# Reshaping a nanobody against a bacterial DUF4286 protein

The starting design was a 113-residue nanobody that met its target, a bacterial DUF4286 domain-containing protein, mainly through CDR1 and CDR2. Nothing here was made or tested in a laboratory: all structures and binding effects are predictions. Residues are numbered sequentially along each chain, not by an antibody scheme.

Target sequence: MNLYEIWVDLAPGAKDRELISAIQNWLDHHVQNQTIETYRISRRKFGFGFAPLGEFHITIETSDLAQLDAAFSLTATRTGDVEHLHREVYSRVTNYHAALYRDFPDPQDMR

Starting design: QVQLQESGGGLVQAGGSLRLSCAASGNILSKIFLGWYRQAPGKEREFVAAIDFFGFTKYADSVKGRFTISRDNAKNTVYLQMNSLKPEDTAVYYCASGNLLYWGQGTQVTVSS

Here is the predicted structure of the unmutated complex.
């Protein structure tokens, strides 16, 4: 499984429920087109230590890099709908950080 | 393997504009996170701008409002539109992957006063 991990803060003047709806609209489109497996949205409840992590955490799961490439290709063939879905999210966030993780240990090492 | 190739550098007068291009090839990692870095003579390489797979962008404070990063997913190319250029923007500009393992050879930008 590949895990595209995103952390963001709510932009000044943005509303948390509108951000969540925007993320759901965006990622439900990808789920419907089978370009991602699933996603999860979390909000920080407690923190420990020094961490610049955003208040909202989004995990996007793809089964392999080929599925992630299909999500990229869906974005590349976009009409205004995909661009609009992205804009509705990124206009409401600040402090954006992202990283791509994979399952570990690697499947070949488990054997 | 990821391969990155910059183009679009040159000499421009202060207040002018340039558009840099980074053509990416190789596996999907060439598409996920791409960024621009720059290095002036005698200085450390510094972050300029980055764009992720979904189009989210980040900018260094020194370039916000003047530079715009964008991508053309069909061409697998990332652009840096540089407006209102200043002499302090003079540097070699590098395209890099987000893991900082893959770098282009760089393109020179020179801004004359």
């Amino acid at each position: 499984m590949n895990l595209y991990e995103i952390w963001v803060d709510l932009a000044p003047g943005a509303k948390d429920r509108e951000l969540i709806s925007a993320i759901q609209n965006w990622l439900d489109h990808h789920v419907q087109n089978q370009t991602i497996e699933t996603y999860r949205i979390s909000r920080r409840k407690f923190g420990f230590g020094f961490a610049p992590l955003g208040e909202f955490h989004i995990t996007i799961e793809t089964s392999d890099l080929a599925q992630l490439d299909a999500a990229f290709s869906l974005t590349a063939t976009r009409t205004g709908d995909v661009e609009h879905l992205h804009r509705e999210v990124y206009s409401r966030v600040t402090n954006y950080h992202a990283a791509l993780y994979r399952d570990f240990p690697d499947p070949q090492d488990m054997r | 393997q990821v391969q990155l190739q910059e183009s679009g550098g040159g000499l421009v007068q202060a207040g002018g504009s340039l558009r840099l291009s980074c053509a990416a090839s190789g596996n999907i990692l060439s598409k996920i996170f791409l960024g621009w870095y720059r290095q002036a003579p005698g200085k450390e390489r510094e972050f300029v701008a980055a764009i992720d797979f979904f189009g989210f962008t980040k900018y260094a404070d020194s370039v916000k409002g003047r530079f715009t990063i964008s991508r053309d997913n069909a061409k697998n190319t990332v652009y840096l539109q540089m407006n209102s250029l200043k002499p302090e923007d003079t540097a070699v500009y590098y395209c890099a992957s987000g893991n900082l393992l893959y770098w282009g050879q760089g393109t020179q930008v020179t801004v004359s006063s």

In CDR2, the binder's F53 lay against target Y4, L68, A71 and F72. Its F54 met target Y4, W26 and I60 and made a backbone hydrogen bond to H86, while its F56 rested on target W26, V89, Y90 and Y96. Binder D52 hydrogen-bonded to target Y4 and Y96, and binder K58 to target H97 and the Y96 backbone.

In CDR1, binder I28 and I32 lay along the target's helical stretch from L65 to D69, where binder K31 formed a salt bridge with D69. Binder F33 covered target Y4, A98 and A99, and the framework's R71 and N73 leaned on target F72. All substitutions below were made in the binder.

## Round 1: F33W+F56M

F33W+F56M was predicted to weaken binding relative to the starting design, which was kept. No reliable complex emerged. The pair put a larger ring by target Y4, A98 and A99, and a flexible chain in place of the ring beside target W26, V89, Y90 and Y96. Either could have disturbed the fit.

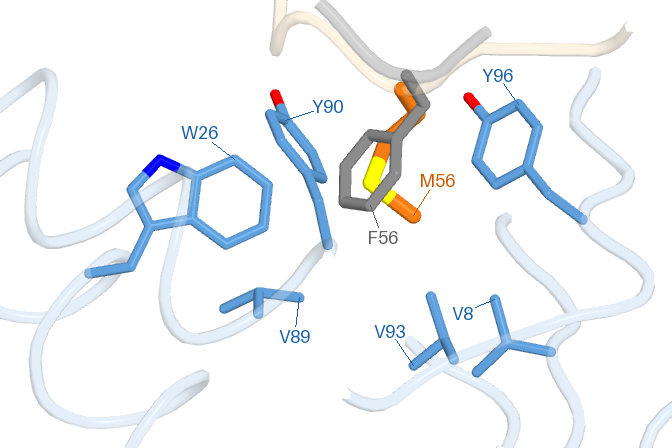
F56M is shown near target W26, V89, Y90 and Y96, with the old side chain gray, the new one orange and target residues blue. Each close-up shows one of several predicted models, with close polar atoms joined by dashes; the text counts only contacts that most of the models share.

## Round 2: I28L+F54W

With I28L+F54W, the nanobody was predicted to bind more tightly, and this became the best design so far. Binder L28 kept its predecessor's contacts with target L65 and D69 and added L68. Binder W54 retained target Y4, W26, I60 and the backbone hydrogen bond to H86, while also reaching H30 and A71. The larger indole plausibly filled this aromatic-rich site better, although the two substitutions share the credit.

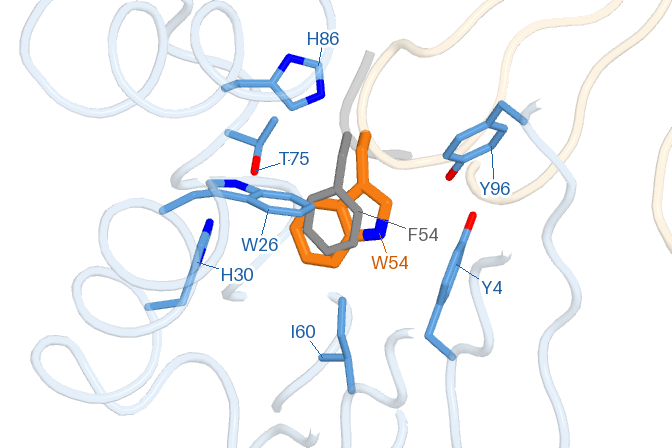
F54W is shown among target Y4, W26, H30, I60 and H86.

## Round 3: F33I+W54F

Predicted binding weakened with F33I+W54F, so the round 2 design stood. Binder I33 only grazed target Y4 and A98, while binder I32 picked up target L68. The restored F54 gained target I6 and side-chain contact with H86 but gave up H30 and A71. The shorter reach at position 54 may have been the cost, though it was not tested alone.

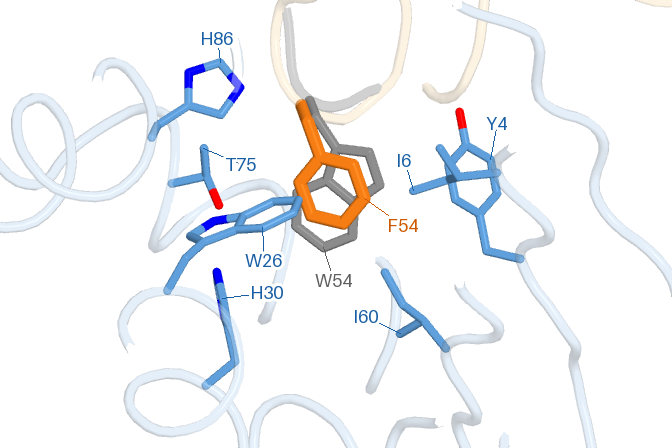
W54F is shown beside target Y4, I6, W26, H30 and I60.

## Round 4: I32W+F33I+W54V

I32W+F33I+W54V was predicted to bind far more weakly and was dropped. Its placement on the target was uncertain. Valine has little of the surface that binder W54 spread across target Y4, W26 and I60, and tryptophan may have been too bulky where binder I32 met target Y4.

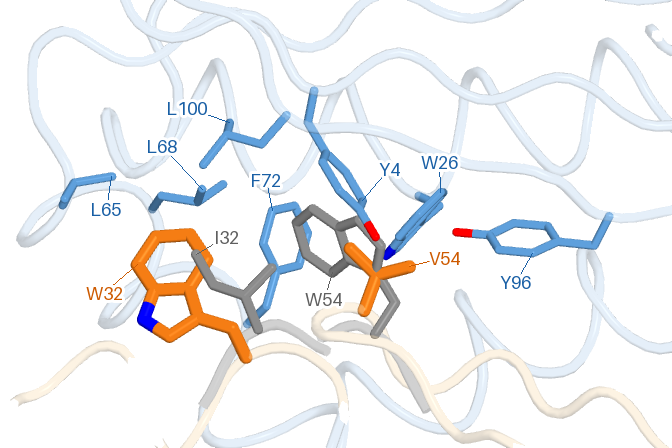
W54V and I32W are shown with target Y4, W26, L68 and F72.

## Round 5: K31M+W54F

The pair K31M+W54F was predicted to weaken binding and was not kept. Methionine removed the charge that had paired with target D69, and phenylalanine shrank the ring that had reached target H30 and A71. Without a trustworthy model of the complex, the loss could not be assigned to either.

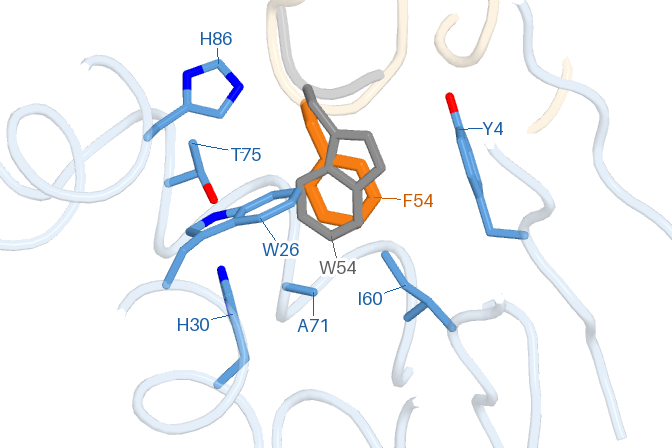
W54F is shown near target W26, H30, I60 and A71.

## Round 6: K31L+W54F

K31L+W54F was predicted to weaken binding sharply, leaving the round 2 design in place. Again no dependable arrangement was found. This variant differed from round 5 only in having leucine at binder position 31, so a branched chain may have suited the spot by target D69 and F72 less than flexible methionine did.

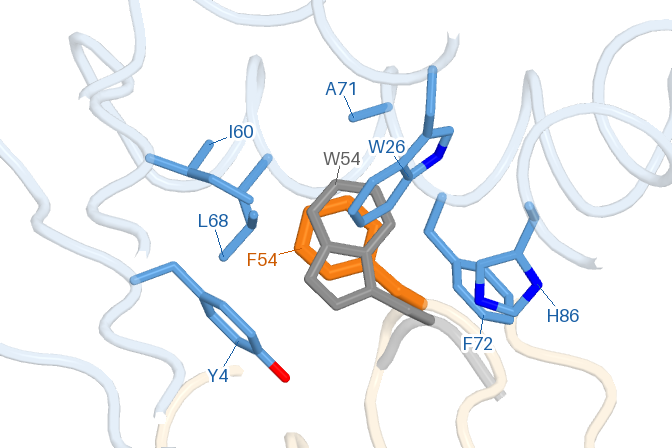
W54F is shown with target Y4, W26, A71, F72 and H86.

## Round 7: D52I+F56Y

Much weaker binding was predicted for D52I+F56Y, which was discarded. The binder could not be placed with any certainty. Isoleucine cannot make the hydrogen bonds that binder D52 formed with target Y4 and Y96, and tyrosine added a hydroxyl to the ring then lying against target H86, V89, Y90 and Y96. Either change could have left a polar group buried without a partner.

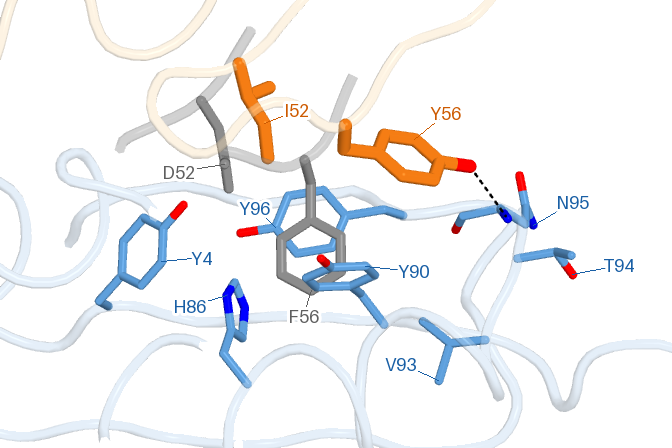
F56Y and D52I are shown near target Y4, H86, Y90 and Y96.

## Round 8: L28F+F33L+G55T

The nanobody carrying L28F+F33L+G55T was predicted to bind more weakly and was set aside. Binder F28 met the same target residues as leucine had: L65, L68 and D69. Binder L33 made no lasting contact, and T55 merely brushed target Y90, as glycine had brushed H86. Binder F56 traded target H86 for V93, and framework R71 left target F72. These scattered shifts did not single out a cause.

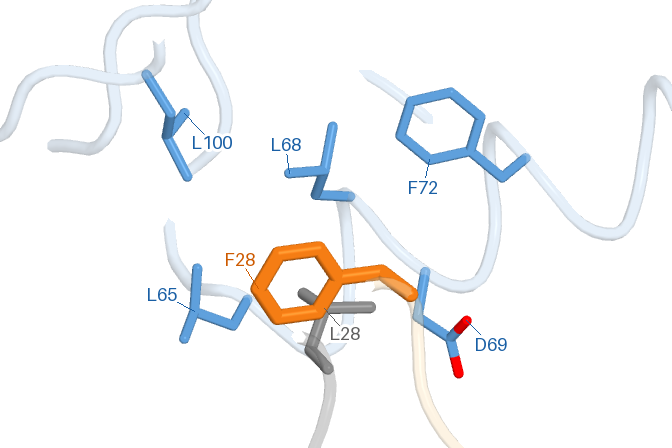
L28F is shown beside target L65, L68, D69 and F72.

## Round 9: I32L+W54F

I32L+W54F was also predicted to weaken binding, and the round 2 design remained ahead. Binder L32 made only faint contact with target Y4, L68 and L100, where isoleucine had sat firmly against Y4. Binder F54 again fell short of target H30 and A71, and binder F56 lost target H86. Repeated losses with W54F suggested that the larger ring mattered.

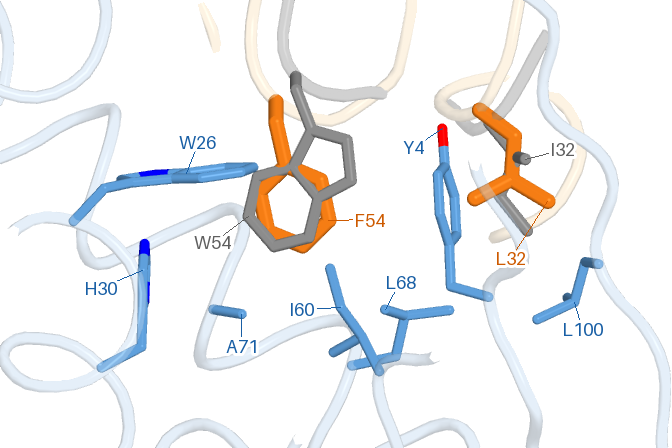
W54F and I32L are shown with target Y4, W26, H30, L68 and L100.

## Round 10: I32T+F53Y+F56V

A steep fall in predicted binding followed I32T+F53Y+F56V, and none of the three was kept. The complex could not be modelled reliably. Hydroxyls arrived at binder positions that had made nonpolar contact with target Y4, and valine was probably too short to span target V89, Y90 and Y96 as binder F56 had.

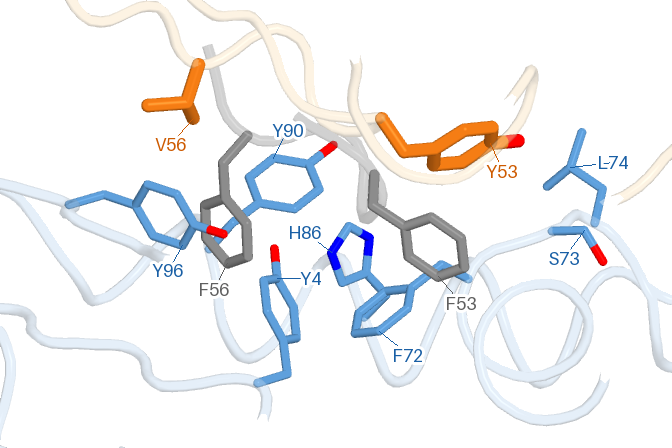
F53Y and F56V are shown near target Y4, F72, Y90 and Y96.

## Round 11: K31S+F53M

K31S+F53M was predicted to leave binding about unchanged, so it did not displace the best design so far. Binder M53 reproduced phenylalanine's contacts with target Y4, L68, A71 and F72. Binder S31 lost the salt bridge to target D69 and only skimmed F72. Unless opposing effects cancelled, neither that salt bridge nor a ring at position 53 was essential, so lost charge alone seemed unlikely to explain rounds 5 and 6.

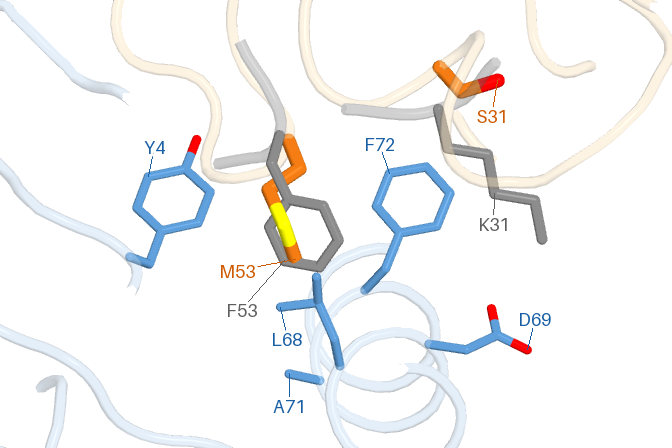
F53M and K31S are shown beside target Y4, L68, D69 and F72.

## Round 12: F33M+W54I

F33M+W54I was predicted to bind much more weakly and went no further. No convincing bound structure was obtained. Methionine replaced the ring over target Y4, A98 and A99, while isoleucine, like valine in round 4, probably left much of the space between target Y4, W26 and I60 empty.

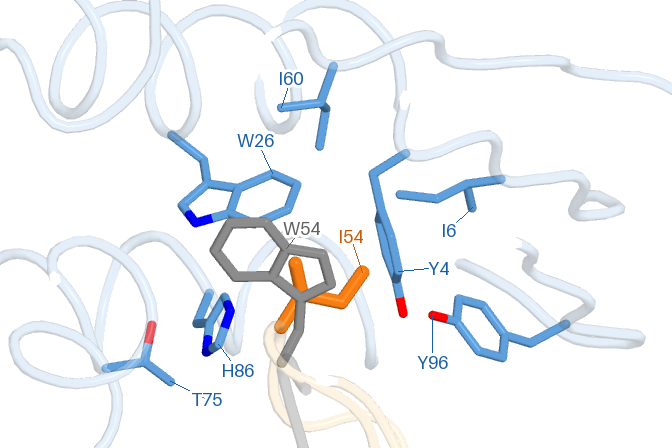
W54I is shown among target Y4, I6, W26 and I60.

## Round 13: I32P+F33R+F53L

The combination I32P+F33R+F53L was predicted to weaken binding greatly and was abandoned. With the binder's position unresolved, only tentative reasons could be offered. Proline may have distorted CDR1, arginine brought charge to the uncharged patch at target Y4, A98 and A99, and leucine changed the shape facing target F72.

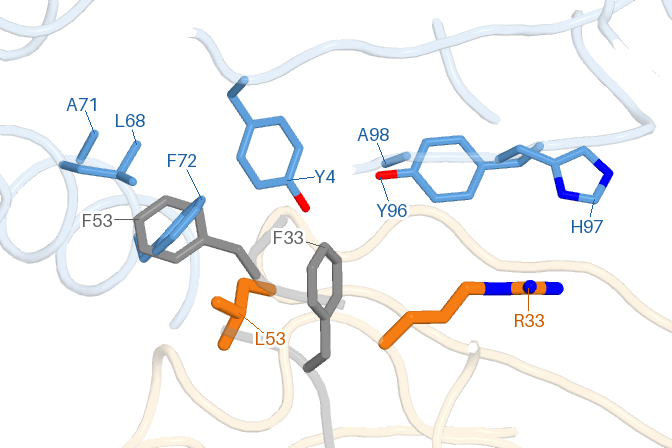
F53L and F33R are shown with target Y4, L68, F72 and A98.

## Round 14: F33V+F56L

For F33V+F56L, predicted binding was far weaker, and the round 2 design held. Both substitutions exchanged rings for smaller aliphatic groups, and no credible complex resulted. Methionine, tyrosine, valine and leucine at binder position 56 had now all appeared in losing designs. That suggested a close fit of phenylalanine against target V89, Y90 and Y96, though each came with other changes.

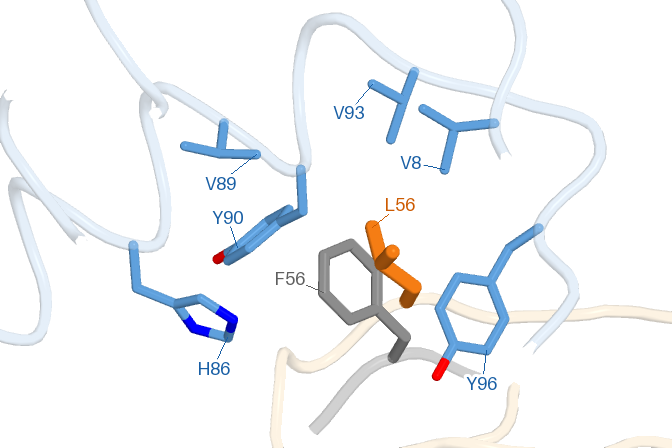
F56L is shown near target V8, V89, Y90, V93 and Y96.

## Round 15: F53M+T57M+K58L

F53M+T57M+K58L was predicted to strengthen binding and became the best design so far. Binder M57 settled against target Y90, whereas threonine had made no lasting contact. Binder L58 gave up lysine's hydrogen bond to the target's Y96 backbone and lightly touched N95, Y96 and H97, while binder M53 kept only target F72.

That target ring also gained binder L28 and W54 as partners and lost framework R71 and N73, and binder L28 left target L68. Covering Y90 with a nonpolar chain was a plausible source of the gain, but no variant isolated it.

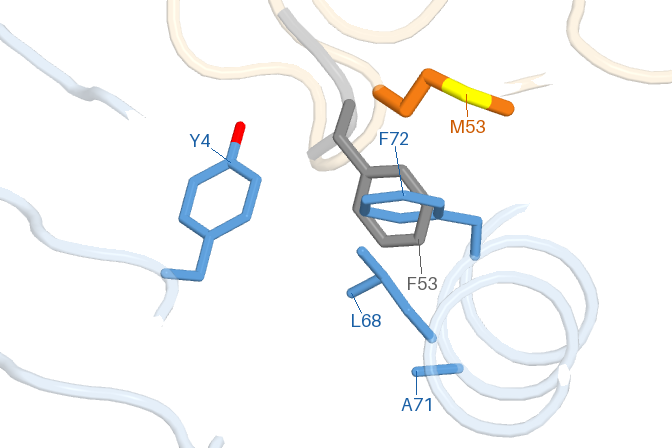
F53M is shown beside target Y4, L68, A71 and F72.

## Round 16: I32L+G55M

Little change in binding was predicted for I32L+G55M, so the round 15 design was retained. Binder L32 kept target Y4 and F72 and added L100. Binder M55 reached toward target E83, H86 and Y90 but touched them only lightly. The apparent tolerance of I32L here pointed further toward W54F as the liability in round 9.

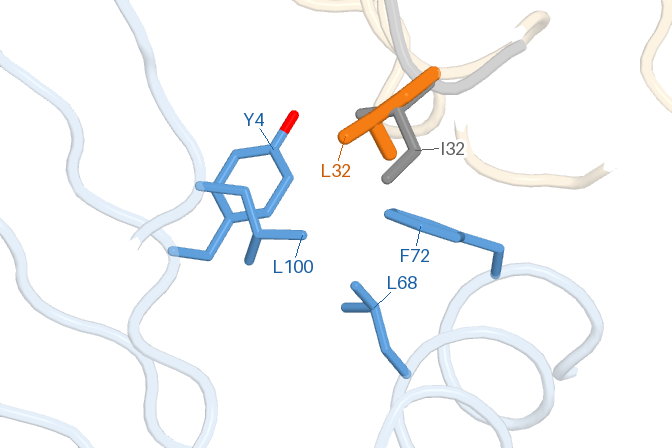
I32L is shown with target Y4, L68, F72 and L100.

## Round 17: F33I+G55L

With F33I+G55L, the nanobody was predicted to bind far more tightly, and both substitutions were carried forward. Binder L55 lay against target Y90, where glycine had only grazed H86. Binder I33 made just glancing contact with target Y4, Y96 and A98. Elsewhere, binder L28 regained target L68 and binder F56 reached target I6, while binder W54 lost target H30 and its backbone hydrogen bond to H86.

Better burial of Y90 and a resettled CDR2 may have driven the gain, though the two substitutions were not separated. F33I had appeared in losing designs in rounds 3 and 4, but both had also removed W54.

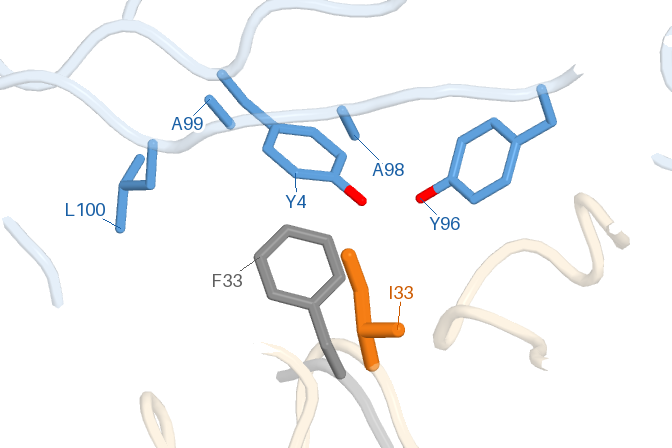
F33I is shown near target Y4, Y96, A98 and A99.

## The final design and what the target wants

The round 17 design was the best overall, with a confidently modelled interface and far tighter predicted binding than the start. It carried I28L, F33I, F53M, F54W, G55L, T57M and K58L.

Final design: QVQLQESGGGLVQAGGSLRLSCAASGNLLSKIILGWYRQAPGKEREFVAAIDMWLFMLYADSVKGRFTISRDNAKNTVYLQMNSLKPEDTAVYYCASGNLLYWGQGTQVTVSS

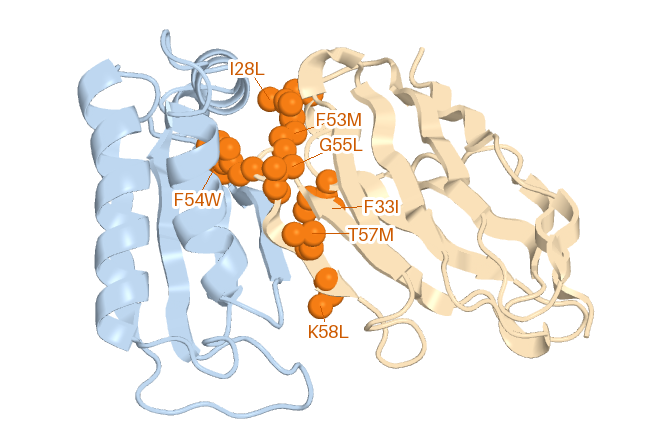
The whole final complex is shown with the target pale blue, the binder pale orange and the side chains that differ from the start as orange spheres.

The predictions favored a largely hydrophobic CDR2 built around two rings. Binder position 54 did best as tryptophan, set among target Y4, W26, I60, A71, F72 and H86. Position 56 did best as phenylalanine, against target I6, V8, W26, V89, V93 and Y96. Beside them, binder D52 supplied hydrogen bonds to target Y4 and Y96 and appeared worth preserving, although it was replaced only once.

Around this core, the predictions favored medium-sized nonpolar side chains: binder L55 and M57 on target Y90, L58 by target N95, and L28, L29, I32 and M53 along the surface formed by target L65, L68 and F72. Rings at binder positions 33 and 53 appeared dispensable, as did the hydrogen bonds and salt bridge made by lysines 31 and 58.

Because substitutions always came in groups, the warnings are inferences. The predictions argued against shrinking binder W54, replacing F56 or making position 52 nonpolar, and more tentatively against bulky, polar or proline residues at position 32 and charge at position 33.